User: The target is a thioredoxin family protein from Bacteroidota: MKKLTLILGISLAVFLSGLQFESYAQTKKVNPELDSLAKPYHPEADAQKDIDSLVVLAKKENKNIIIQAGGNWCIWCLRFNNFIHQNKTIDELLNQNFVYYHLNFSPENKNEAVFNKYAPGKGNEYGYPFFIVMDSNEKVLTTRESGNLEAGKGYDETKVLDFFKEWLPKK

The starting design is a 77-residue minibinder: QQQDLEQLSAEELAERIQEAQDSPLNREFQKFLRKNGLGDYVFMFQILEQIEDEEEFKEMARKILRYYEDFLEELEQ

Predicted starting complex, target first:
Amino acid sequence: MKKLTLILGISLAVFLSGLQFESYAQTKKVNPELDSLAKPYHPEADAQKDIDSLVVLAKKENKNIIIQAGGNWCIWCLRFNNFIHQNKTIDELLNQNFVYYHLNFSPENKNEAVFNKYAPGKGNEYGYPFFIVMDSNEKVLTTRESGNLEAGKGYDETKVLDFFKEWLPKK
Amino acid sequence: QQQDLEQLSAEELAERIQEAQDSPLNREFQKFLRKNGLGDYVFMFQILEQIEDEEEFKEMARKILRYYEDFLEELEQ
């Protein structure tokens, strides 16, 4: 009951505080879908260290790297993450051929150095989410906005599959 | 204006913010905010959830919705 205001005079104060919390609690749930979705971005993480480790893993497993730039504030970022995990065909293709990383952009950590290294200016150009695809030698193969992957309030399976298939690791 | 944001309740303002967030235009709104020096407002939903005071919430929500109205008007040009 972290948002309850409790004042002395329990019977009256509890009643008034209850009414006030009910209204405020409803206001705090601006987007219930966003609250319910998995939060895969970690503002506290050292993104360069994570990417360096994932490059090593990608080389060992002969995979490319997909970086999803965005943040936990971004409903369309969380929808994409949910979409790729709920679609078995996409999930299997990603697990077999890619290392997947969520690169955080948030008030707590904008990861400016990492973004400037791999995708200079692309957050401003594309908005969020956007994608960076790298090979296991840390070469950026492409960057891509998400807009043409959208369908209604979600994403188009065929377009998302075609995007990932275009960037499969070369043999 | 067609919408008097000053008269909306916190719940009604939250509903309008949710509609803007859910819109396919959200990414274009992000670009509009950055183009106009309002880039910090891209995080608006995180900002709003951190506001504990109802009147401060309403003031911030109204500000964001006025920016969204400006964005929609620019699209019509």

How does it sit on the target?

Model: Helix 1 lies against the target's Val30 and Asn31. Helix 2 runs past the target's Trp76 and Trp73 and along its Gly123 to Tyr128 stretch, while helix 3 reaches from the target's Phe105 to Lys110 loop, past Trp73, back to Val30. None of these binders has been made or assayed, so all structures and outcomes are predictions.

User: What does F43Y do? In helix 3, Phe43 rests against the target's Trp73, Phe105, Ser106, Pro107 and Lys110.

Model: The variant ranks lower than the start, which remains the parent, the design each mutation is made on. Tyr43 keeps the target's Trp73, Phe105 and Pro107 but loses Ser106 and Lys110. The site may have little room for an added hydroxyl.

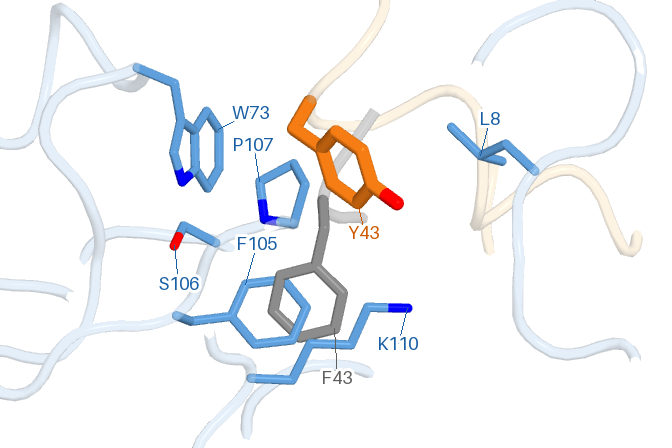
F43Y, with the old side chain gray, the new one orange and target residues, including Trp73, Phe105 and Pro107, blue. Each close-up shows one of several predicted models, with close polar atoms joined by dashes; a bond that most other predictions lack is treated as absent in the text.

User: In helix 2, Gln30 touches the target's Trp73 and hydrogen-bonds to the backbone of its Tyr128. What about Q30M?

Model: Computed binding goes down. Met30 still meets Trp73, but the hydrogen bond is gone, as is one between binder Ser23 and target Trp76. The position probably needs a polar group to pair with the target's backbone.

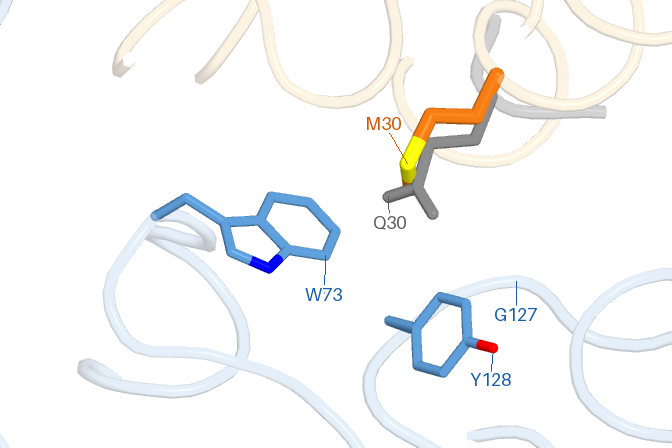
Q30M beside the target's Trp73, Gly127 and Tyr128.

User: And R27E? Arg27, in helix 2, lies on the target's Tyr126 and Gly127, hydrogen-bonds to the Tyr126 backbone and forms a salt bridge with Glu145.

Model: That is a large predicted loss, and the variant cannot be placed reliably on the target. A likely cause is repulsion, since the mutation puts an acid near the target's Glu145 and Glu150.

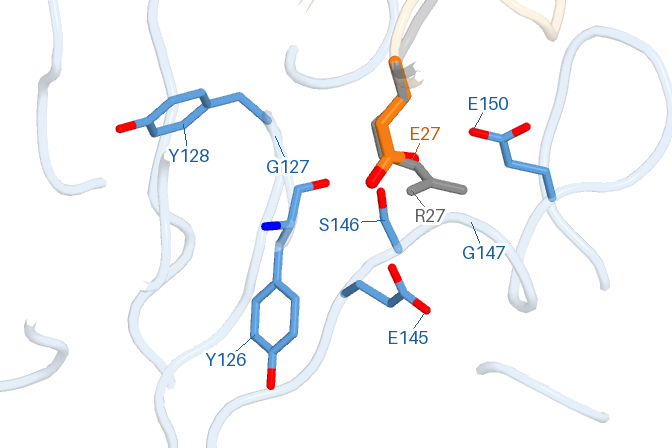
R27E laid onto the parent's pose, near the target's Tyr126, Glu145 and Glu150.

User: F43L replaces the ring beside the target's Trp73 and Phe105 with a branched side chain. How does it fare?

Model: It is predicted to bind far worse. No dependable binding arrangement emerges, so there are no new contacts to inspect. Leucine is hydrophobic too, but presumably lacks the reach and flat face that suit these target rings.

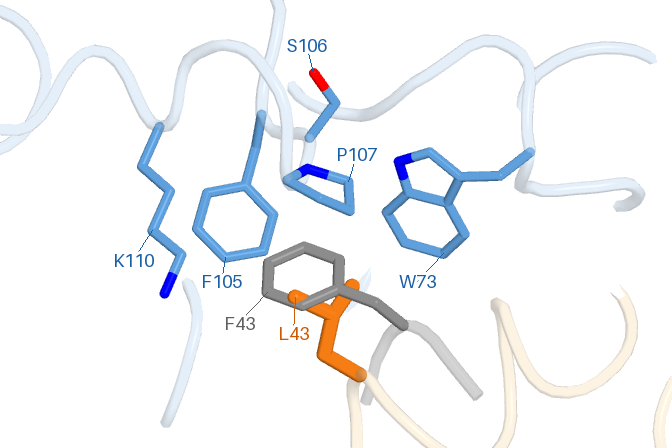
F43L among the target's Trp73, Phe105 and Pro107.

User: Phe43 also touches the target's Lys110. What happens with F43E?

Model: This variant is expected to be a weaker binder. Glu43 forms a salt bridge with Lys110 and keeps the target's Pro107, but gives up Trp73, Phe105 and Ser106. The charge pair apparently cannot repay the lost aromatic packing.

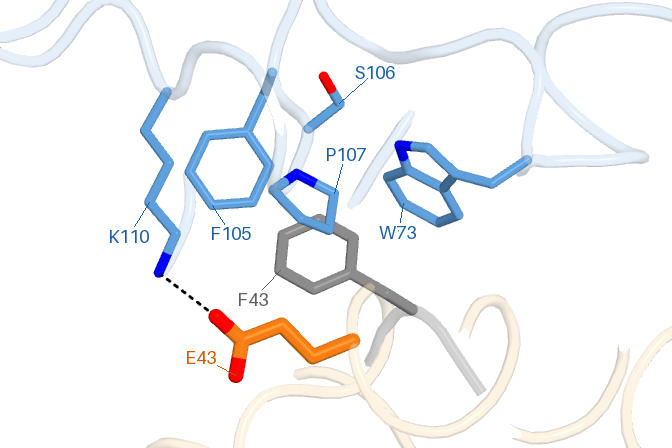
F43E with the target's Trp73, Pro107 and Lys110.

User: Pro24, in the loop after helix 1, only grazes the target's Trp76, Glu150 and Gly152. What does P24W give?

Model: It ranks lower. Trp24 just brushes Glu150. Binder Ser23 loses its hydrogen bond to Trp76, and binder Arg27 trades packing against the target's Tyr126 and Gly127 for contacts with Gly147 and Glu150. Proline's rigidity may help position these neighbours.

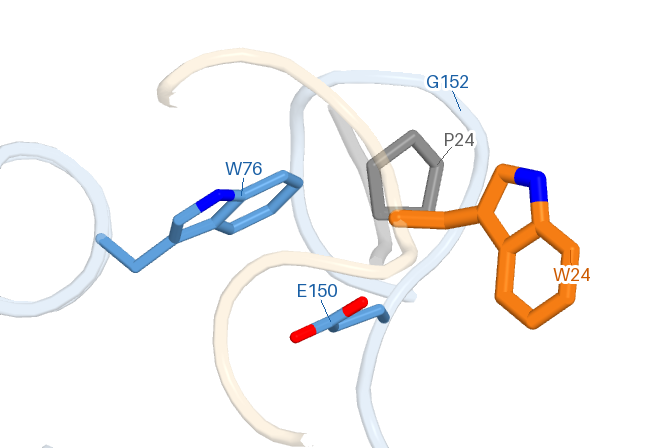
P24W near the target's Trp76, Glu150 and Gly152.

User: What about F45N, in helix 3, where Phe45 leans on the target's Val30?

Model: Computed binding goes up, and this variant becomes the parent. Asn45 touches both Val30 and Leu34 of the target. Binder Leu48 now reaches Val30 and binder Glu49 meets target Lys28, although the binder's Gln21 and Phe43 shed some packing. Removing the bulky ring may let this end of helix 3 settle closer.

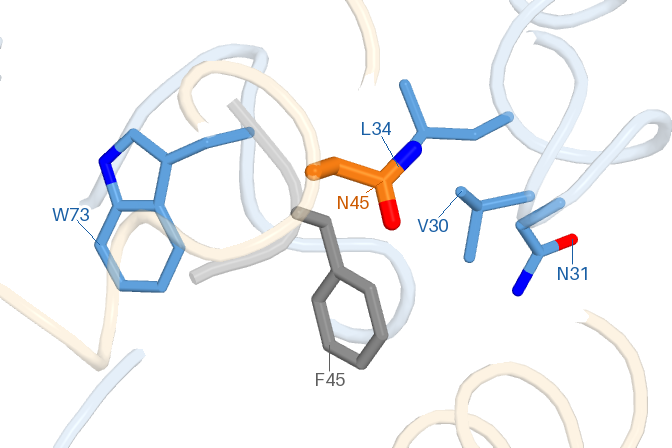
F45N beside the target's Val30, Leu34 and Trp73.

User: Next door, Gln46 contacts the target's Trp73 and Pro107 and hydrogen-bonds to its Glu108. How does Q46I compare?

Model: It is a predicted gain, carried forward along with F45N. Ile46 keeps Trp73 and Pro107 without the hydrogen bond, while the binder's Asn45 and Arg27 gain hydrogen bonds to the backbones of target Trp73 and Tyr126, respectively. A nonpolar side chain probably suits the tryptophan and proline rings better than an amide does.

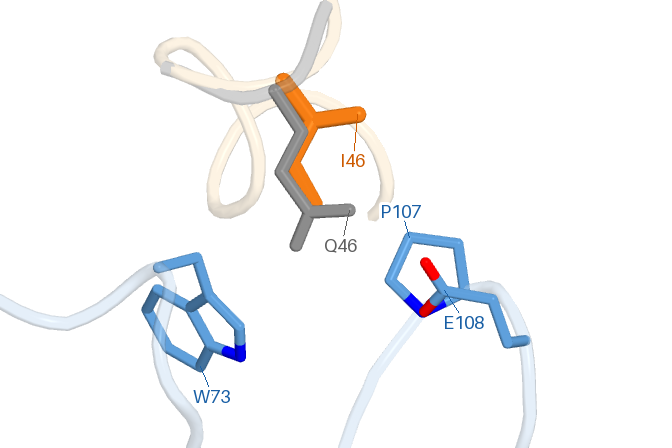
Q46I with the target's Trp73, Pro107 and Glu108.

User: What does F43Y do on this parent, where Phe43 sits between the target's Trp73 and its Phe105 to Lys110 loop?

Model: Here it ranks far lower. Tyr43 hydrogen-bonds to Lys110 but no longer packs against it or target Ser106, and binder Arg27 loses its hydrogen bond to target Tyr126. Even with a partner, the hydroxyl seems to disturb the ring's fit.

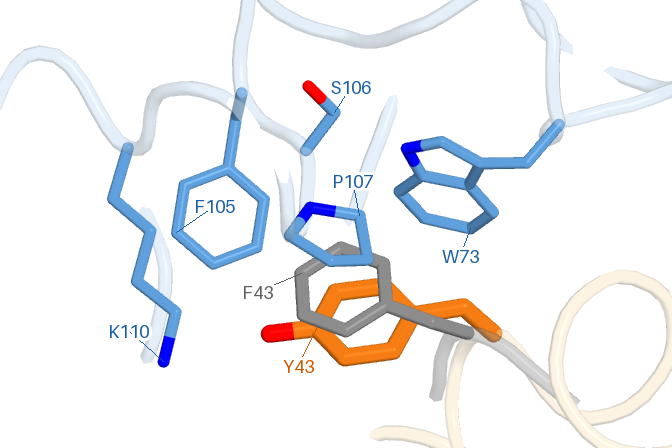
F43Y on the updated parent, with the target's Trp73, Ser106 and Lys110.

User: Gln18, in helix 1, rests on the target's Asn31. And with Q18R?

Model: Computed binding is about level, so the parent stays. Arg18 keeps Asn31, adds contact with target Val30 and hydrogen-bonds to its backbone. Those additions do not explain the flat result.

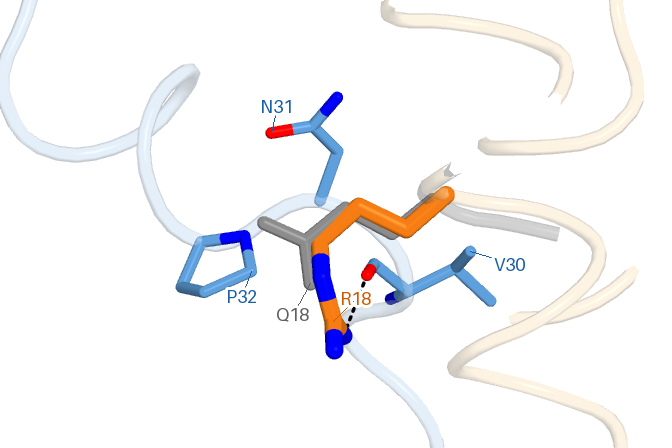
Q18R beside the target's Val30, Asn31 and Pro32.

User: How about F43D, putting a short acid where the ring meets the target's Trp73, Phe105 and Lys110?

Model: The variant is expected to be a much weaker binder, and its position on the target is uncertain. Aspartate probably forfeits the ring's packing while bringing charge into a largely nonpolar site.

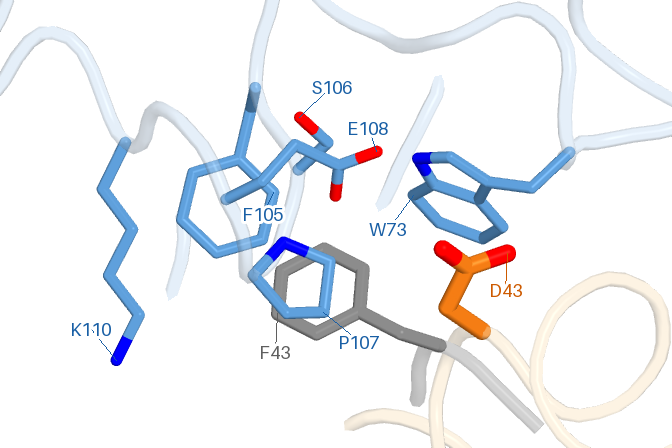
F43D among the target's Trp73, Phe105, Glu108 and Lys110.

User: Arg34, in helix 2, hydrogen-bonds to the target's Gly123 backbone and to Asn124, which it also lies against. What comes of R34M?

Model: It is predicted to bind better, and R34M joins F45N and Q46I in the parent. Met34 fits against Gly123 and Asn124 with neither hydrogen bond, and binder Lys31 picks up target Glu125. Methionine may cover this surface at a lower cost in shed water than charged arginine.

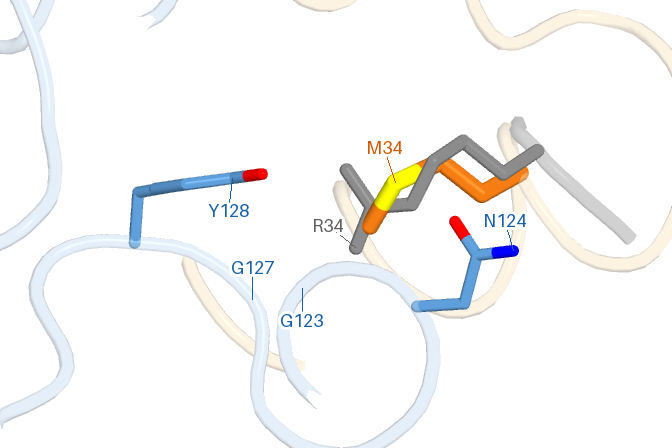
R34M next to the target's Gly123 and Asn124.

User: Ala10, in helix 1, hardly reaches the target's Thr27. What is the effect of A10P?

Model: The variant ranks about the same and is not kept. Pro10 makes the same faint contact. Proline often disrupts helices, but may be tolerated this near the start of one, at the edge of the interface.

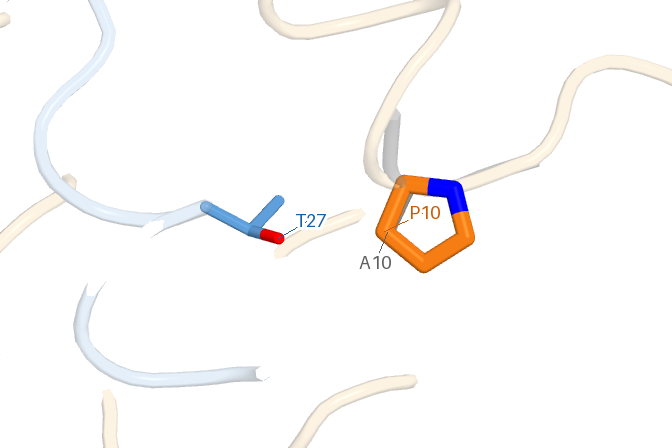
A10P near the target's Thr27.

User: And Q18W, at the glutamine that touches the target's Asn31?

Model: There is no clear predicted gain or loss, so Gln18 stays. Trp18 lies against the target's Asn31 and Pro32, hydrogen-bonds to Asn31 and pairs backbone to backbone with Val30. Binder Asp22 loses its own bond to Asn31 but gains one to target Arg79. Since arginine is also neutral here, this position seems permissive.

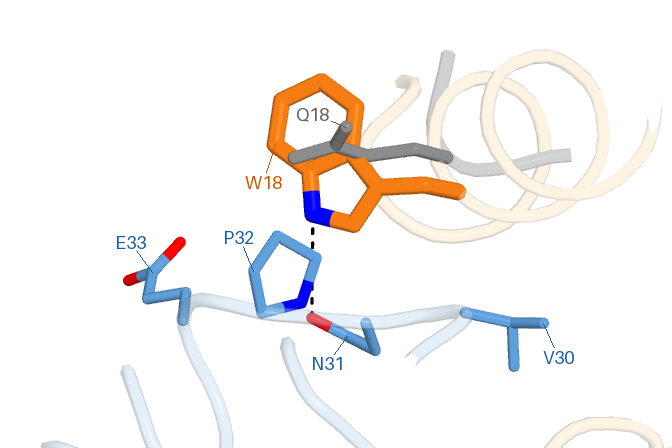
Q18W with the target's Val30, Asn31 and Pro32.

User: Binder Arg27 now touches the target's Tyr126, Gly127 and Gly147 and pairs with its Glu145. What does R27H do?

Model: Computed binding hardly moves, and the parent is unchanged. His27 keeps Gly147 and hydrogen-bonds to target Glu150, while binder Lys31 takes over the salt bridge to Glu145. That handover may make up for the missing arginine.

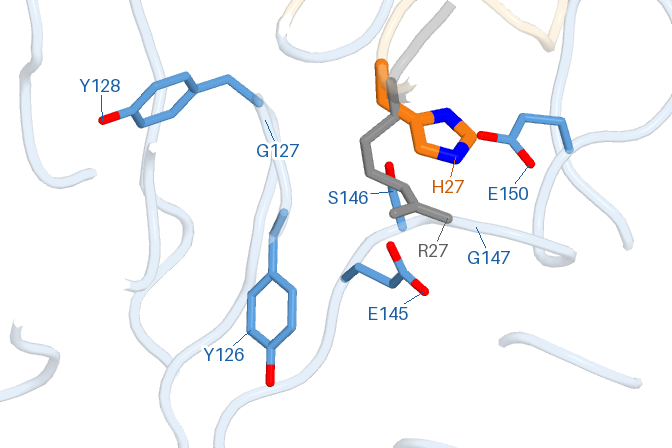
R27H among the target's Glu145, Gly147 and Glu150.

User: What if R27Q replaces that same arginine, with its links to the target's Tyr126 and Glu145?

Model: It is expected to bind about as well as the parent, which keeps Arg27. Gln27 touches the target's Tyr128 and hydrogen-bonds to its Ser146 and the backbones of Pro129 and Gly147. Binder Lys31 again pairs with Glu145. On this parent, a positive charge at position 27 appears dispensable, which suggests glutamate's trouble comes from its negative charge.

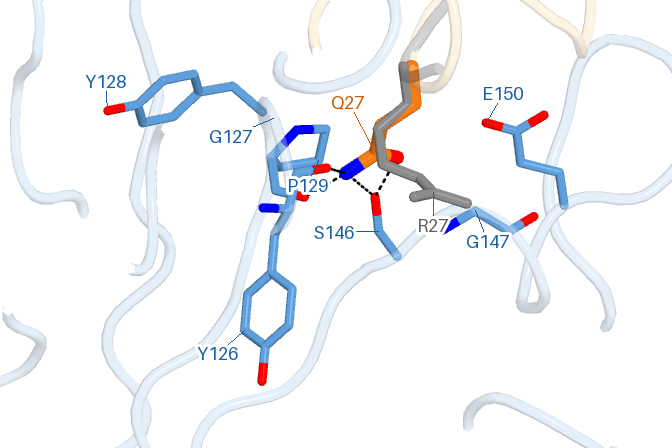
R27Q with the target's Tyr128, Pro129, Ser146 and Gly147.

User: Glu52, in the loop after helix 3, skims the target's Tyr24 and Lys28. How does E52F fare?

Model: It ranks level with the parent and is not carried forward. Phe52 settles against the target's Phe21 and Ala25, but the binder's Ile51 and Glu54 lose their contacts with Tyr24. The gains and losses may cancel.

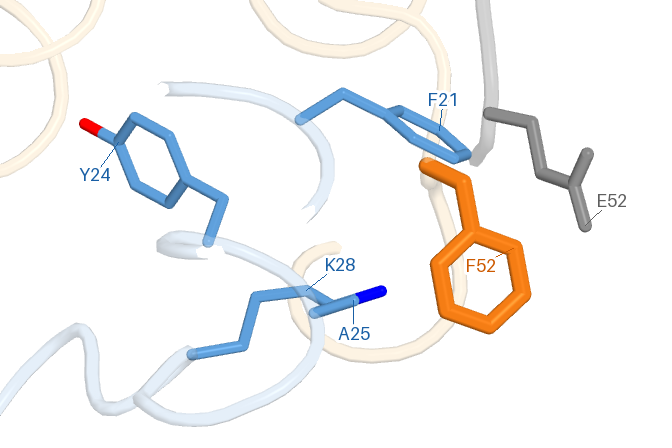
E52F near the target's Phe21, Tyr24, Ala25 and Lys28.

User: Which design is best overall?

Model: It is F45N/Q46I/R34M, which ranks far higher than the start and has a confidently predicted interface: QQQDLEQLSAEELAERIQEAQDSPLNREFQKFLMKNGLGDYVFMNIILEQIEDEEEFKEMARKILRYYEDFLEELEQ

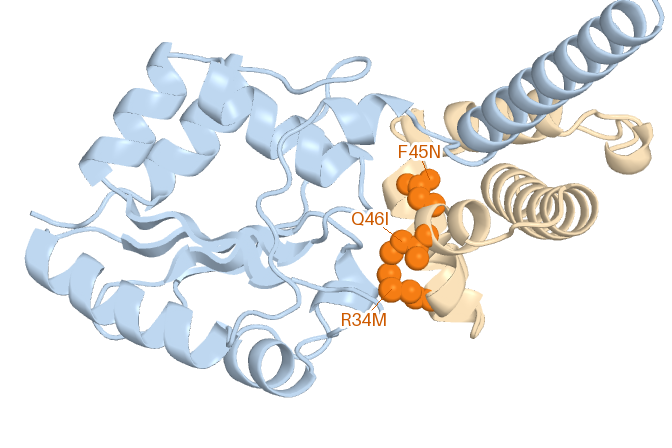
The final complex, with the target pale blue, the binder pale orange and the F45N/Q46I/R34M side chains as orange spheres.

User: So what does this target want from a binder?

Model: The predictions favor nonpolar packing around the target's Trp73 and Pro107, supplied by the binder's Phe43 and Ile46. Position 43 looks especially strict: tyrosine, leucine, glutamate and aspartate all lower computed binding. Close by, at binder position 45, a small polar asparagine that can bond to the target's Trp73 backbone is preferred to a bulky ring.

Along helix 2, they favor glutamine at 30 for its hydrogen bond to the target's Tyr128 backbone, and methionine at 34 against the target's Gly123 and Asn124. Binder position 27 accepts arginine, histidine or glutamine, but an acid is best avoided so near the target's Glu145 and Glu150. In the binder's preceding loop, proline at 24 is preferred to tryptophan.

The mutations at binder positions 10, 18 and 52 leave computed binding about where it is, even when they add contacts. The predictions seem to reward a side chain's match to its site, in shape and charge, more than extra contact alone.